# Reading a helical minibinder against a complement factor H-like protein

The target is complement factor H-like isoform X3 from leaf-nosed bats (Phyllostomidae). Factor H proteins help restrain the complement system. The binder is a 93-residue helical minibinder.

Target sequence: MPNMLLSLISVIVTLWVSQAHGQETTCDPPTIAHGLYTQNRTKYRLEDVITYRCDNGFSPLTRRNETRCTDGGWAPPPRCILKSCEFPEIKHGVLYREDVYRKHFPTPVGQWYYYACEDYYVTPLTQLNWATITCTPEGWSPKVPCLRSVCKRYLPS

Starting design: MAERDAAEEFLKALDEDPSPEAADFALWWIKRNYSGGSVSSLRELYRALKKLVKELKNPENRRRFRKVLREIKRFIRRLARRRRLRRFFRIFR

Co-folded model of the target and the binder:
Amino acid sequence: MPNMLLSLISVIVTLWVSQAHGQETTCDPPTIAHGLYTQNRTKYRLEDVITYRCDNGFSPLTRRNETRCTDGGWAPPPRCILKSCEFPEIKHGVLYREDVYRKHFPTPVGQWYYYACEDYYVTPLTQLNWATITCTPEGWSPKVPCLRSVCKRYLPS
Amino acid sequence: MAERDAAEEFLKALDEDPSPEAADFALWWIKRNYSGGSVSSLRELYRALKKLVKELKNPENRRRFRKVLREIKRFIRRLARRRRLRRFFRIFR
Repeated sequence: MPNMLLSLISVIVTLWVSQAHGQETTCDPPTIAHGLYTQNRTKYRLEDVITYRCDNGFSPLTRRNETRCTDGGWAPPPRCILKSCEFPEIKHGVLYREDVYRKHFPTPVGQWYYYACEDYYVTPLTQLNWATITCTPEGWSPKVPCLRSVCKRYLPS
Repeated sequence: MAERDAAEEFLKALDEDPSPEAADFALWWIKRNYSGGSVSSLRELYRALKKLVKELKNPENRRRFRKVLREIKRFIRRLARRRRLRRFFRIFR
């Protein structure tokens, strides 16, 4: 009777080891918010690569549009974030509270800031000495935030 | 008078902006544009803005801009104190 129990335990251990040994590291299909990829498998094997594209106004977190299945998951992370802008150089003007905001750059697309122009400079749209500057997918808008004026202006007309 | 009109039009434009940042920007802009002004001109500005804020249609901006008015009043008091001190030291030289 003891030999049969040991034999059954040995068979169970052998089956368990065989089952564990036969598994391959795989990755589930990644979910990429604000992005897409064309290869749609139910599983990916170790070292498989996905090339993905982010939606308009988004770019890859790591500036790479490829991700690789690893034993730690997808690396680098396949994430699409809003495109960002570096701190704006406002010629003949100053960003509101730039001493506070500078450390929070780069800033994502859609973010805007107040700014003011020096005397005898005006903003392109309103012809005032203040406006907002906005981070867009094409960079800062307006592209020339302060334009020379022949007179000192704070308001329209 | 053009400077007072500019500040009034500035606050009217910001009243249309629902951002809480607008009030802080308003204070910064006024200080930047009026830091070299006389105490008397700043007091005139304060009185005009106080009247304007009562007439604003957006209740959140009325509340926020009342805070701006308090800060402008404090700013004027500090300038008036420094002006008295400078006058005092000139007399004793």

In the starting model, two binder helices and the loop between them cover a patch of the target rich in aromatic residues. From helix 1, A6 touches target Y154, F10 and A13 lean on target W130, and L14 reaches target Y114 and W130. In the loop, D17 hydrogen-bonds target Y114 and S19 sits against target W112. From helix 2, F25, W28 and W29 cover target residues from V94 to Y154, while N33 hydrogen-bonds target N129. Structures and outcomes here are all computed predictions; nothing has been measured in the lab.

## 1. F25→V and W28→V

What happens when two helix 2 aromatics both become valine?

Result: predicted affinity falls, and the current lead stays. F25 packs against target Y96, Y114 and W130, and W28 against target V94, Y96 and A116. With both valines, the model finds no reliable placement. Valine is smaller and has no aromatic ring, which probably leaves this patch poorly filled, though the pair cannot be separated.

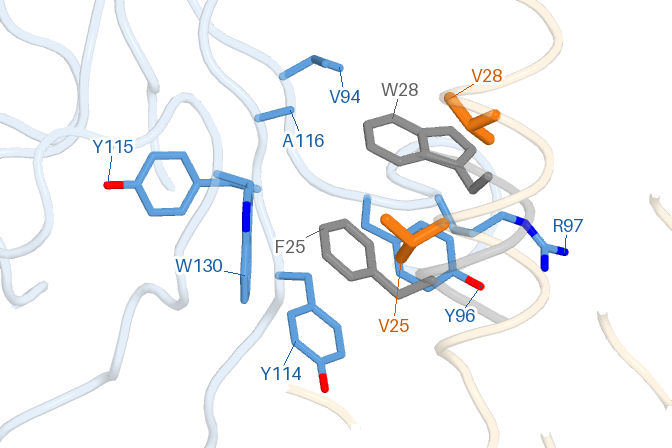
F25→V and W28→V laid onto the earlier pose, with the old side chains gray, the new ones orange and target residues including Y96, Y114, A116 and W130 blue. The close-ups each come from a single predicted structure, whose polar contacts are dashed; a bond that most other predictions lack is treated as absent in the text.

## 2. A6→R

Can a long, charged side chain replace a small one near the start of helix 1?

Result: the variant performs on a par with the current lead in silico, so the lead is kept. A6 rests against target Y154. R6 keeps that contact and adds a side-chain hydrogen bond to the backbone of Y154. The extra bond brings no predicted gain, and the contacts do not show why.

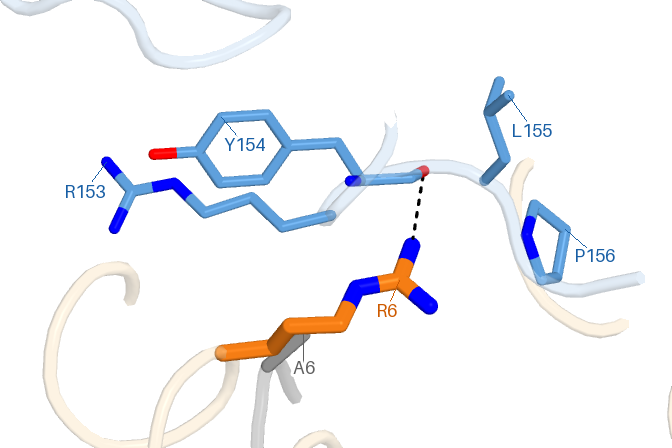
A6→R beside target R153, Y154, L155 and P156.

## 3. E21→V, D24→W and W29→Y

How does helix 2 respond to losing two acids while a tryptophan becomes tyrosine?

Result: this variant underperforms the current lead in silico and is dropped. E21 lies lightly against target Y96, Y101 and Y114, the backbone of D24 hydrogen-bonds target Y96, and W29 both hydrogen-bonds target N129 and packs on W130 and Y154. The altered helix has no dependable modelled pose. Removing two negative charges and shrinking an aromatic may all contribute, but the three effects are entangled.

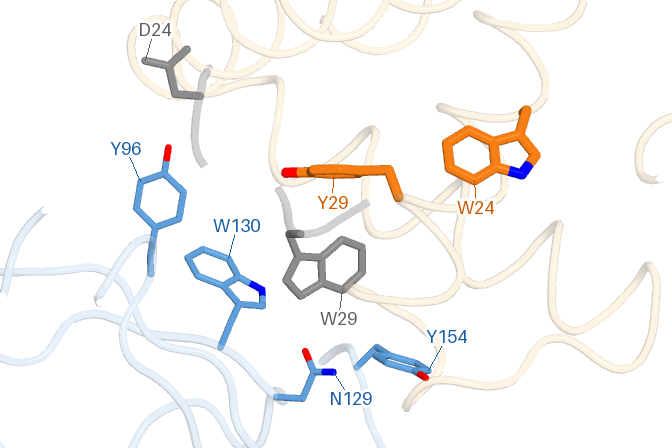
D24→W and W29→Y laid onto the earlier pose, near target Y96, N129, W130 and Y154.

## 4. A6→I and N33→G

What if position 6 becomes greasier while position 33 loses its side chain?

Result: a predicted loss, leaving the current lead unchanged. A6 touches target Y154, and N33 hydrogen-bonds target N129. Glycine has no side chain to make that bond, a likely part of the problem, but isoleucine changes at the same time and the variant's pose is uncertain.

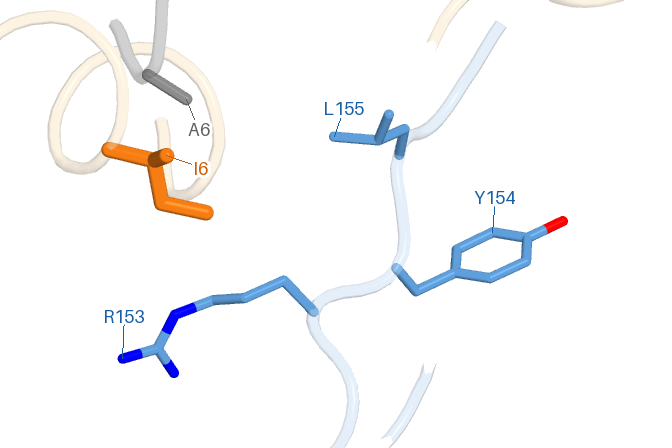
A6→I beside target R153, Y154 and L155.

## 5. D17→F, D24→M and N33→I

Can three polar positions turn hydrophobic together?

Result: predicted affinity drops, and the current lead remains the reference. Before the change, D17 hydrogen-bonds target Y114, the backbone of D24 bonds target Y96, and N33 bonds target N129. Afterward the prediction commits to no clear arrangement. Phenylalanine, methionine and isoleucine cannot offer side-chain hydrogen bonds, which may matter at 17 and 33, but no single substitution can be blamed.

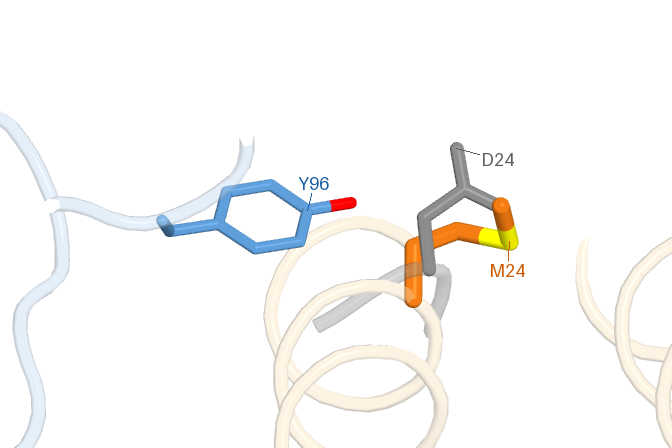
D24→M next to target Y96.

## 6. W28→Q

Does W28 need to be aromatic, or will a polar side chain of moderate length do?

Result: the variant falls behind the current lead in silico and is not adopted. Here the substitution stands alone. W28 covers target V94, Y96 and A116, and with Q28 the model can no longer place the binder with confidence. Glutamine is smaller and polar, so it is probably a poor cover for this largely nonpolar spot.

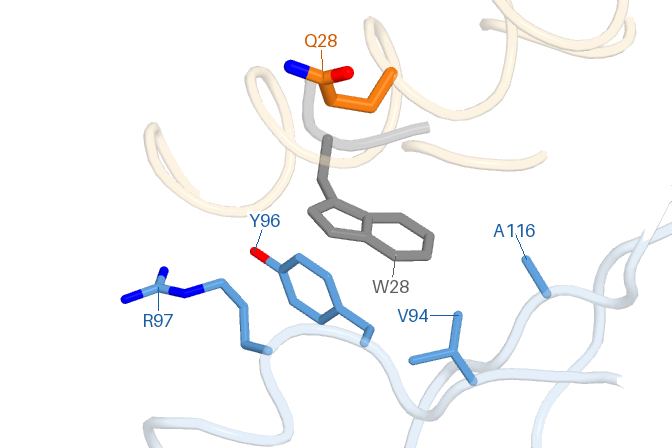
W28→Q laid onto the earlier pose, near target V94, Y96, R97 and A116.

## 7. D5→I and N33→Q

What follows from removing a charge at position 5 and lengthening the amide at position 33?

Result: predicted affinity rises, and this variant becomes the current lead. I5, like D5, has no steady contact with the target. N33 gives up its hydrogen bond to target N129, and Q33 only grazes that residue. The listed contacts therefore do not explain the gain, and the two substitutions cannot be credited separately.

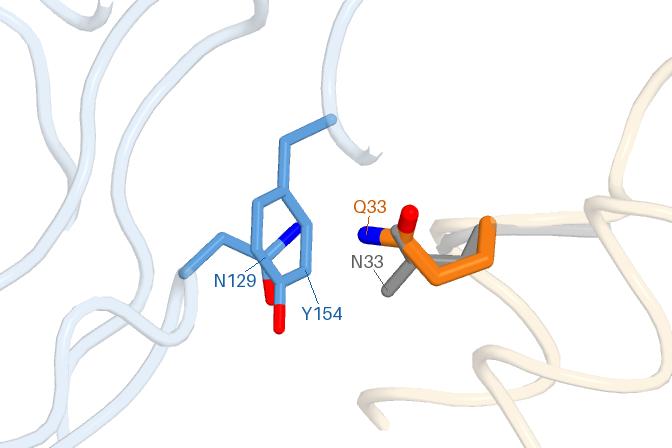
N33→Q near target N129 and Y154.

## 8. R32→H

Can histidine stand in for arginine on helix 2?

Result: a large predicted loss, so the current lead holds. R32 makes only light contact with target V94, A116, C117 and E118, yet replacing it costs the model its confident pose. Histidine is shorter and mostly uncharged at neutral pH, so lost reach or lost positive charge near target E118 may be responsible.

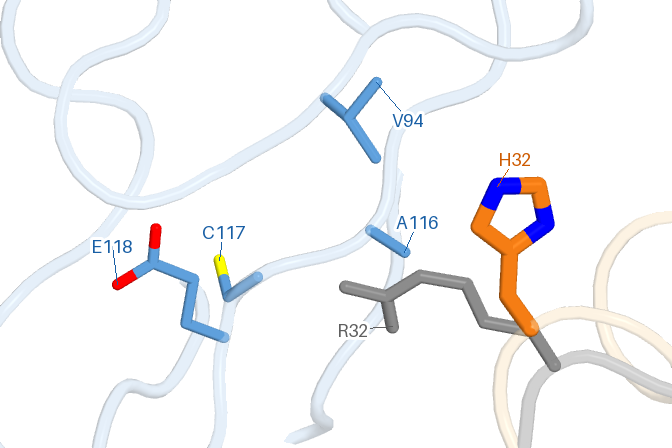
R32→H near target V94, A116, C117 and E118.

## 9. D24→F, F25→V and W29→I

What if helix 2 gains an aromatic at 24 but loses those at 25 and 29?

Result: the variant underperforms the current lead by a wide margin in silico and goes no further. D24 skims target Y96, F25 packs on target Y96, Y114 and W130, and W29 bonds and packs on target N129. None of these contacts has a trustworthy counterpart in the variant. Losing two aromatic rings is a plausible cause, though F24 may also play a part.

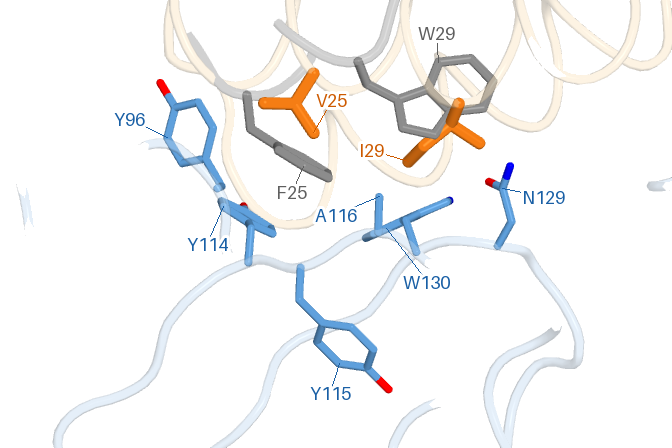
F25→V and W29→I laid onto the earlier pose, near target Y96, Y114, N129 and W130.

## 10. E9→D and A13→E

How does helix 1 take a shorter acid at 9 and a new acid at 13?

Result: predicted affinity falls sharply, and the current lead is retained. E9 forms a salt bridge with target R153, while A13 lightly touches target L128 and W130. Aspartate keeps the negative charge at 9, whereas E13 brings charge toward two hydrophobic residues. That makes A13→E the likelier suspect, but this variant alone cannot settle it.

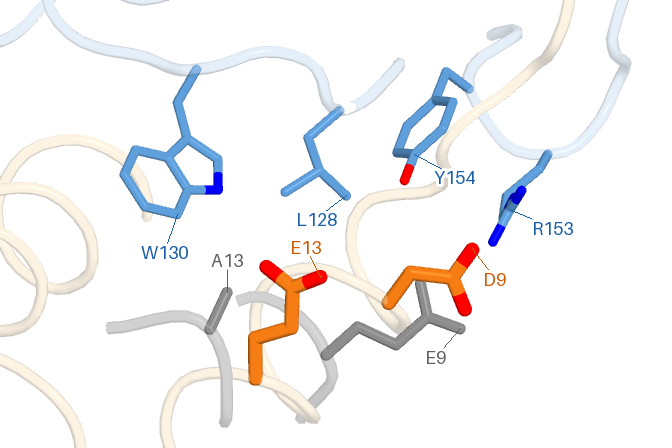
E9→D and A13→E laid onto the earlier pose, near target L128, W130, R153 and Y154.

## 11. F25→L and R32→N

Will a larger aliphatic side chain serve at 25, with a neutral one at 32?

Result: another variant far below the current lead in silico, which stays in place. F25 packs on target Y96, Y114 and W130, and R32 brushes target V94, A116, C117 and E118. The new pair yields no settled pose. Leucine lacks the aromatic ring and asparagine lacks the positive charge; either loss could matter.

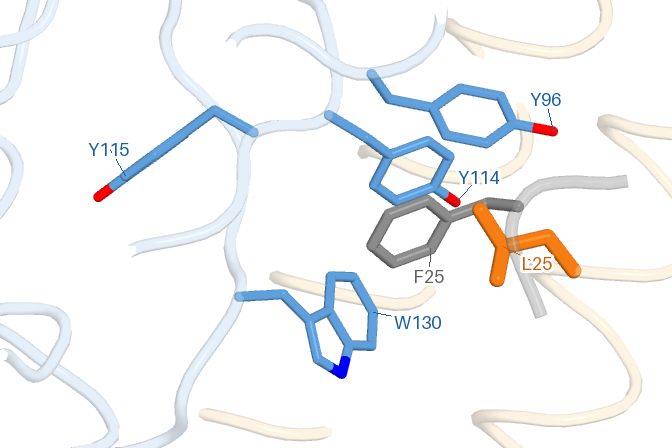
F25→L near target Y96, Y114, Y115 and W130.

## 12. I5→R, F10→I and D17→P

Can helix 1 and the loop absorb three substitutions at once?

Result: a predicted gain, making this variant the current lead. R5 lies near target R153, a pairing of like charges that should not help by itself. I10 touches target W130 more lightly than F10 does, and P17 gives up the hydrogen bond to target Y114. Elsewhere, W29 now packs on target Y154 and Y34 on target P156. Those new contacts may contribute, but the gain belongs to the set.

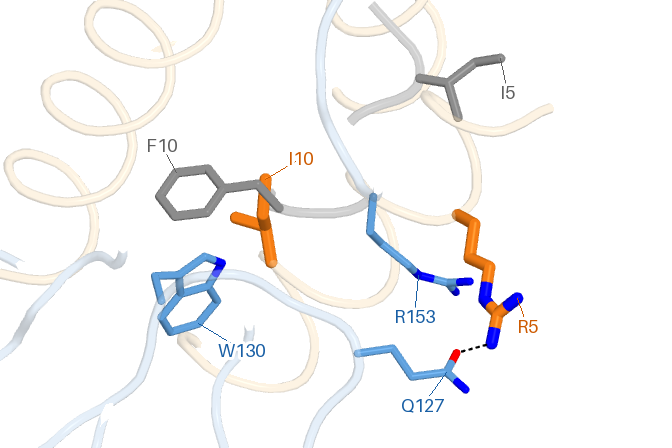
I5→R and F10→I near target Q127, W130 and R153.

## 13. D24→L

Tested alone, can position 24 be hydrophobic?

Result: predicted affinity declines, and the current lead is unchanged. Both D24 and L24 only skim target Y96. The differences lie elsewhere: L14 loses its packing on target Y114 and W130, and E21 loses its hydrogen bond to target Y101. Swapping a charged side chain for a greasy one may disturb the binder's fit indirectly.

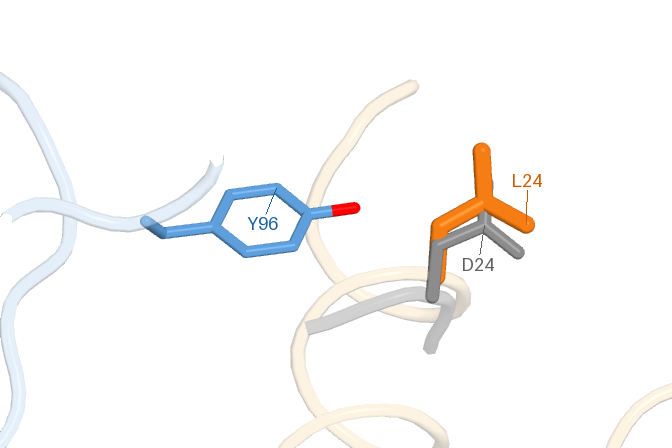
D24→L next to target Y96.

## 14. E9→D

What does the shorter acid at position 9 do without a partner substitution?

Result: this variant outperforms the current lead in silico and takes its place. E9 packs on target L128. D9 keeps that contact, adds a salt bridge with target R153 and a hydrogen bond to target Y154, and its backbone bonds target W130. Y34 loses its contact with target P156. The added polar contacts, including the pairing of opposite charges, plausibly explain the gain.

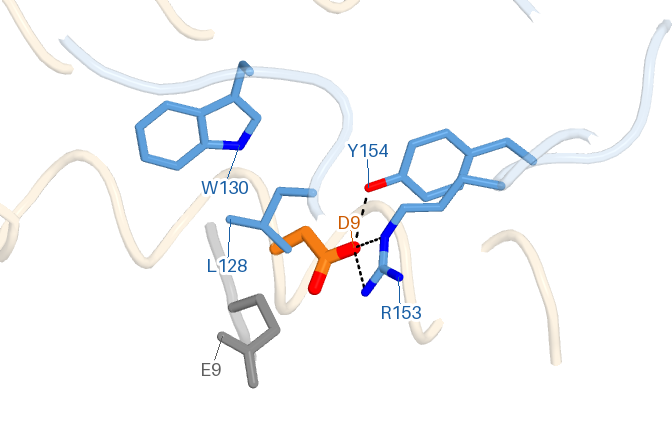
E9→D near target L128, W130, R153 and Y154.

## 15. Q33→K

Can a positive charge at position 33 make use of a nearby target acid?

Result: a large predicted loss, so the current lead stays. Q33 lightly touches target D119, N129 and Y154. K33 gains a salt bridge with target D119 and a side-chain hydrogen bond to the backbone of Y154, yet the variant fares much worse. The contacts do not explain this.

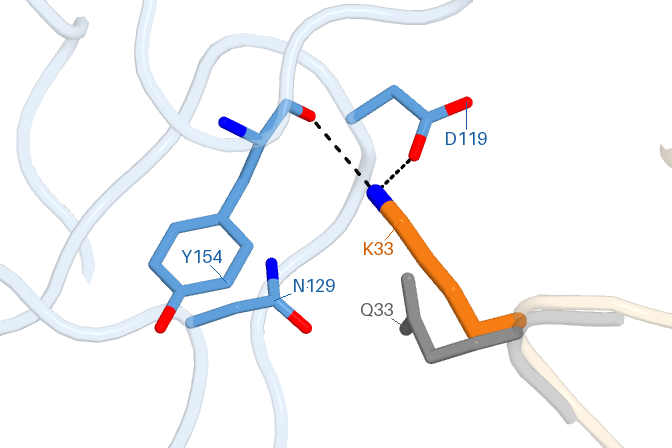
Q33→K near target D119, N129 and Y154.

## The final design

The best design overall is the E9→D variant, which also carries R5, I10, P17 and Q33. Its predicted affinity is far better than that of the starting design, and its modelled interface is confident.

Final design: MAERRAAEDILKALDEPPSPEAADFALWWIKRQYSGGSVSSLRELYRALKKLVKELKNPENRRRFRKVLREIKRFIRRLARRRRLRRFFRIFR

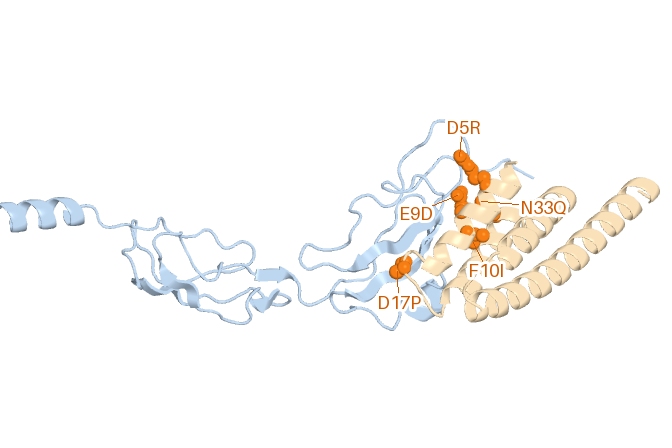
The whole final complex, with the target pale blue, the binder pale orange and the side chains that differ from the start shown as orange spheres.

## What this target wants from a binder

The predictions favor an aromatic core on helix 2. W28 has the clearest case, since glutamine alone is a loss there. F25 fares poorly as valine or leucine, and W29 as tyrosine or isoleucine, but always alongside other substitutions. Keep R32 as well: histidine alone is a large loss.

On helix 1, the predictions favor a short acid at 9, facing target R153 and Y154, and small or aliphatic side chains near target W130. A13 is best left small, with the caveat that A13→E was only modelled with E9→D. Position 6 tolerates arginine, and position 10 accepts isoleucine within a successful set.

Position 24 favors aspartate: leucine alone is a loss, and tryptophan, methionine and phenylalanine all sit in losing combinations. At 33, glutamine belongs to a winning pair, while lysine loses heavily despite its new contacts. Proline at 17 is acceptable in its winning set, so the hydrogen bond from D17 seems dispensable there.

Avoid trimming the helix 2 aromatics, neutralizing R32 or making position 24 greasy. And do not judge a substitution by counting its contacts: A6→R and Q33→K both add some without any predicted gain.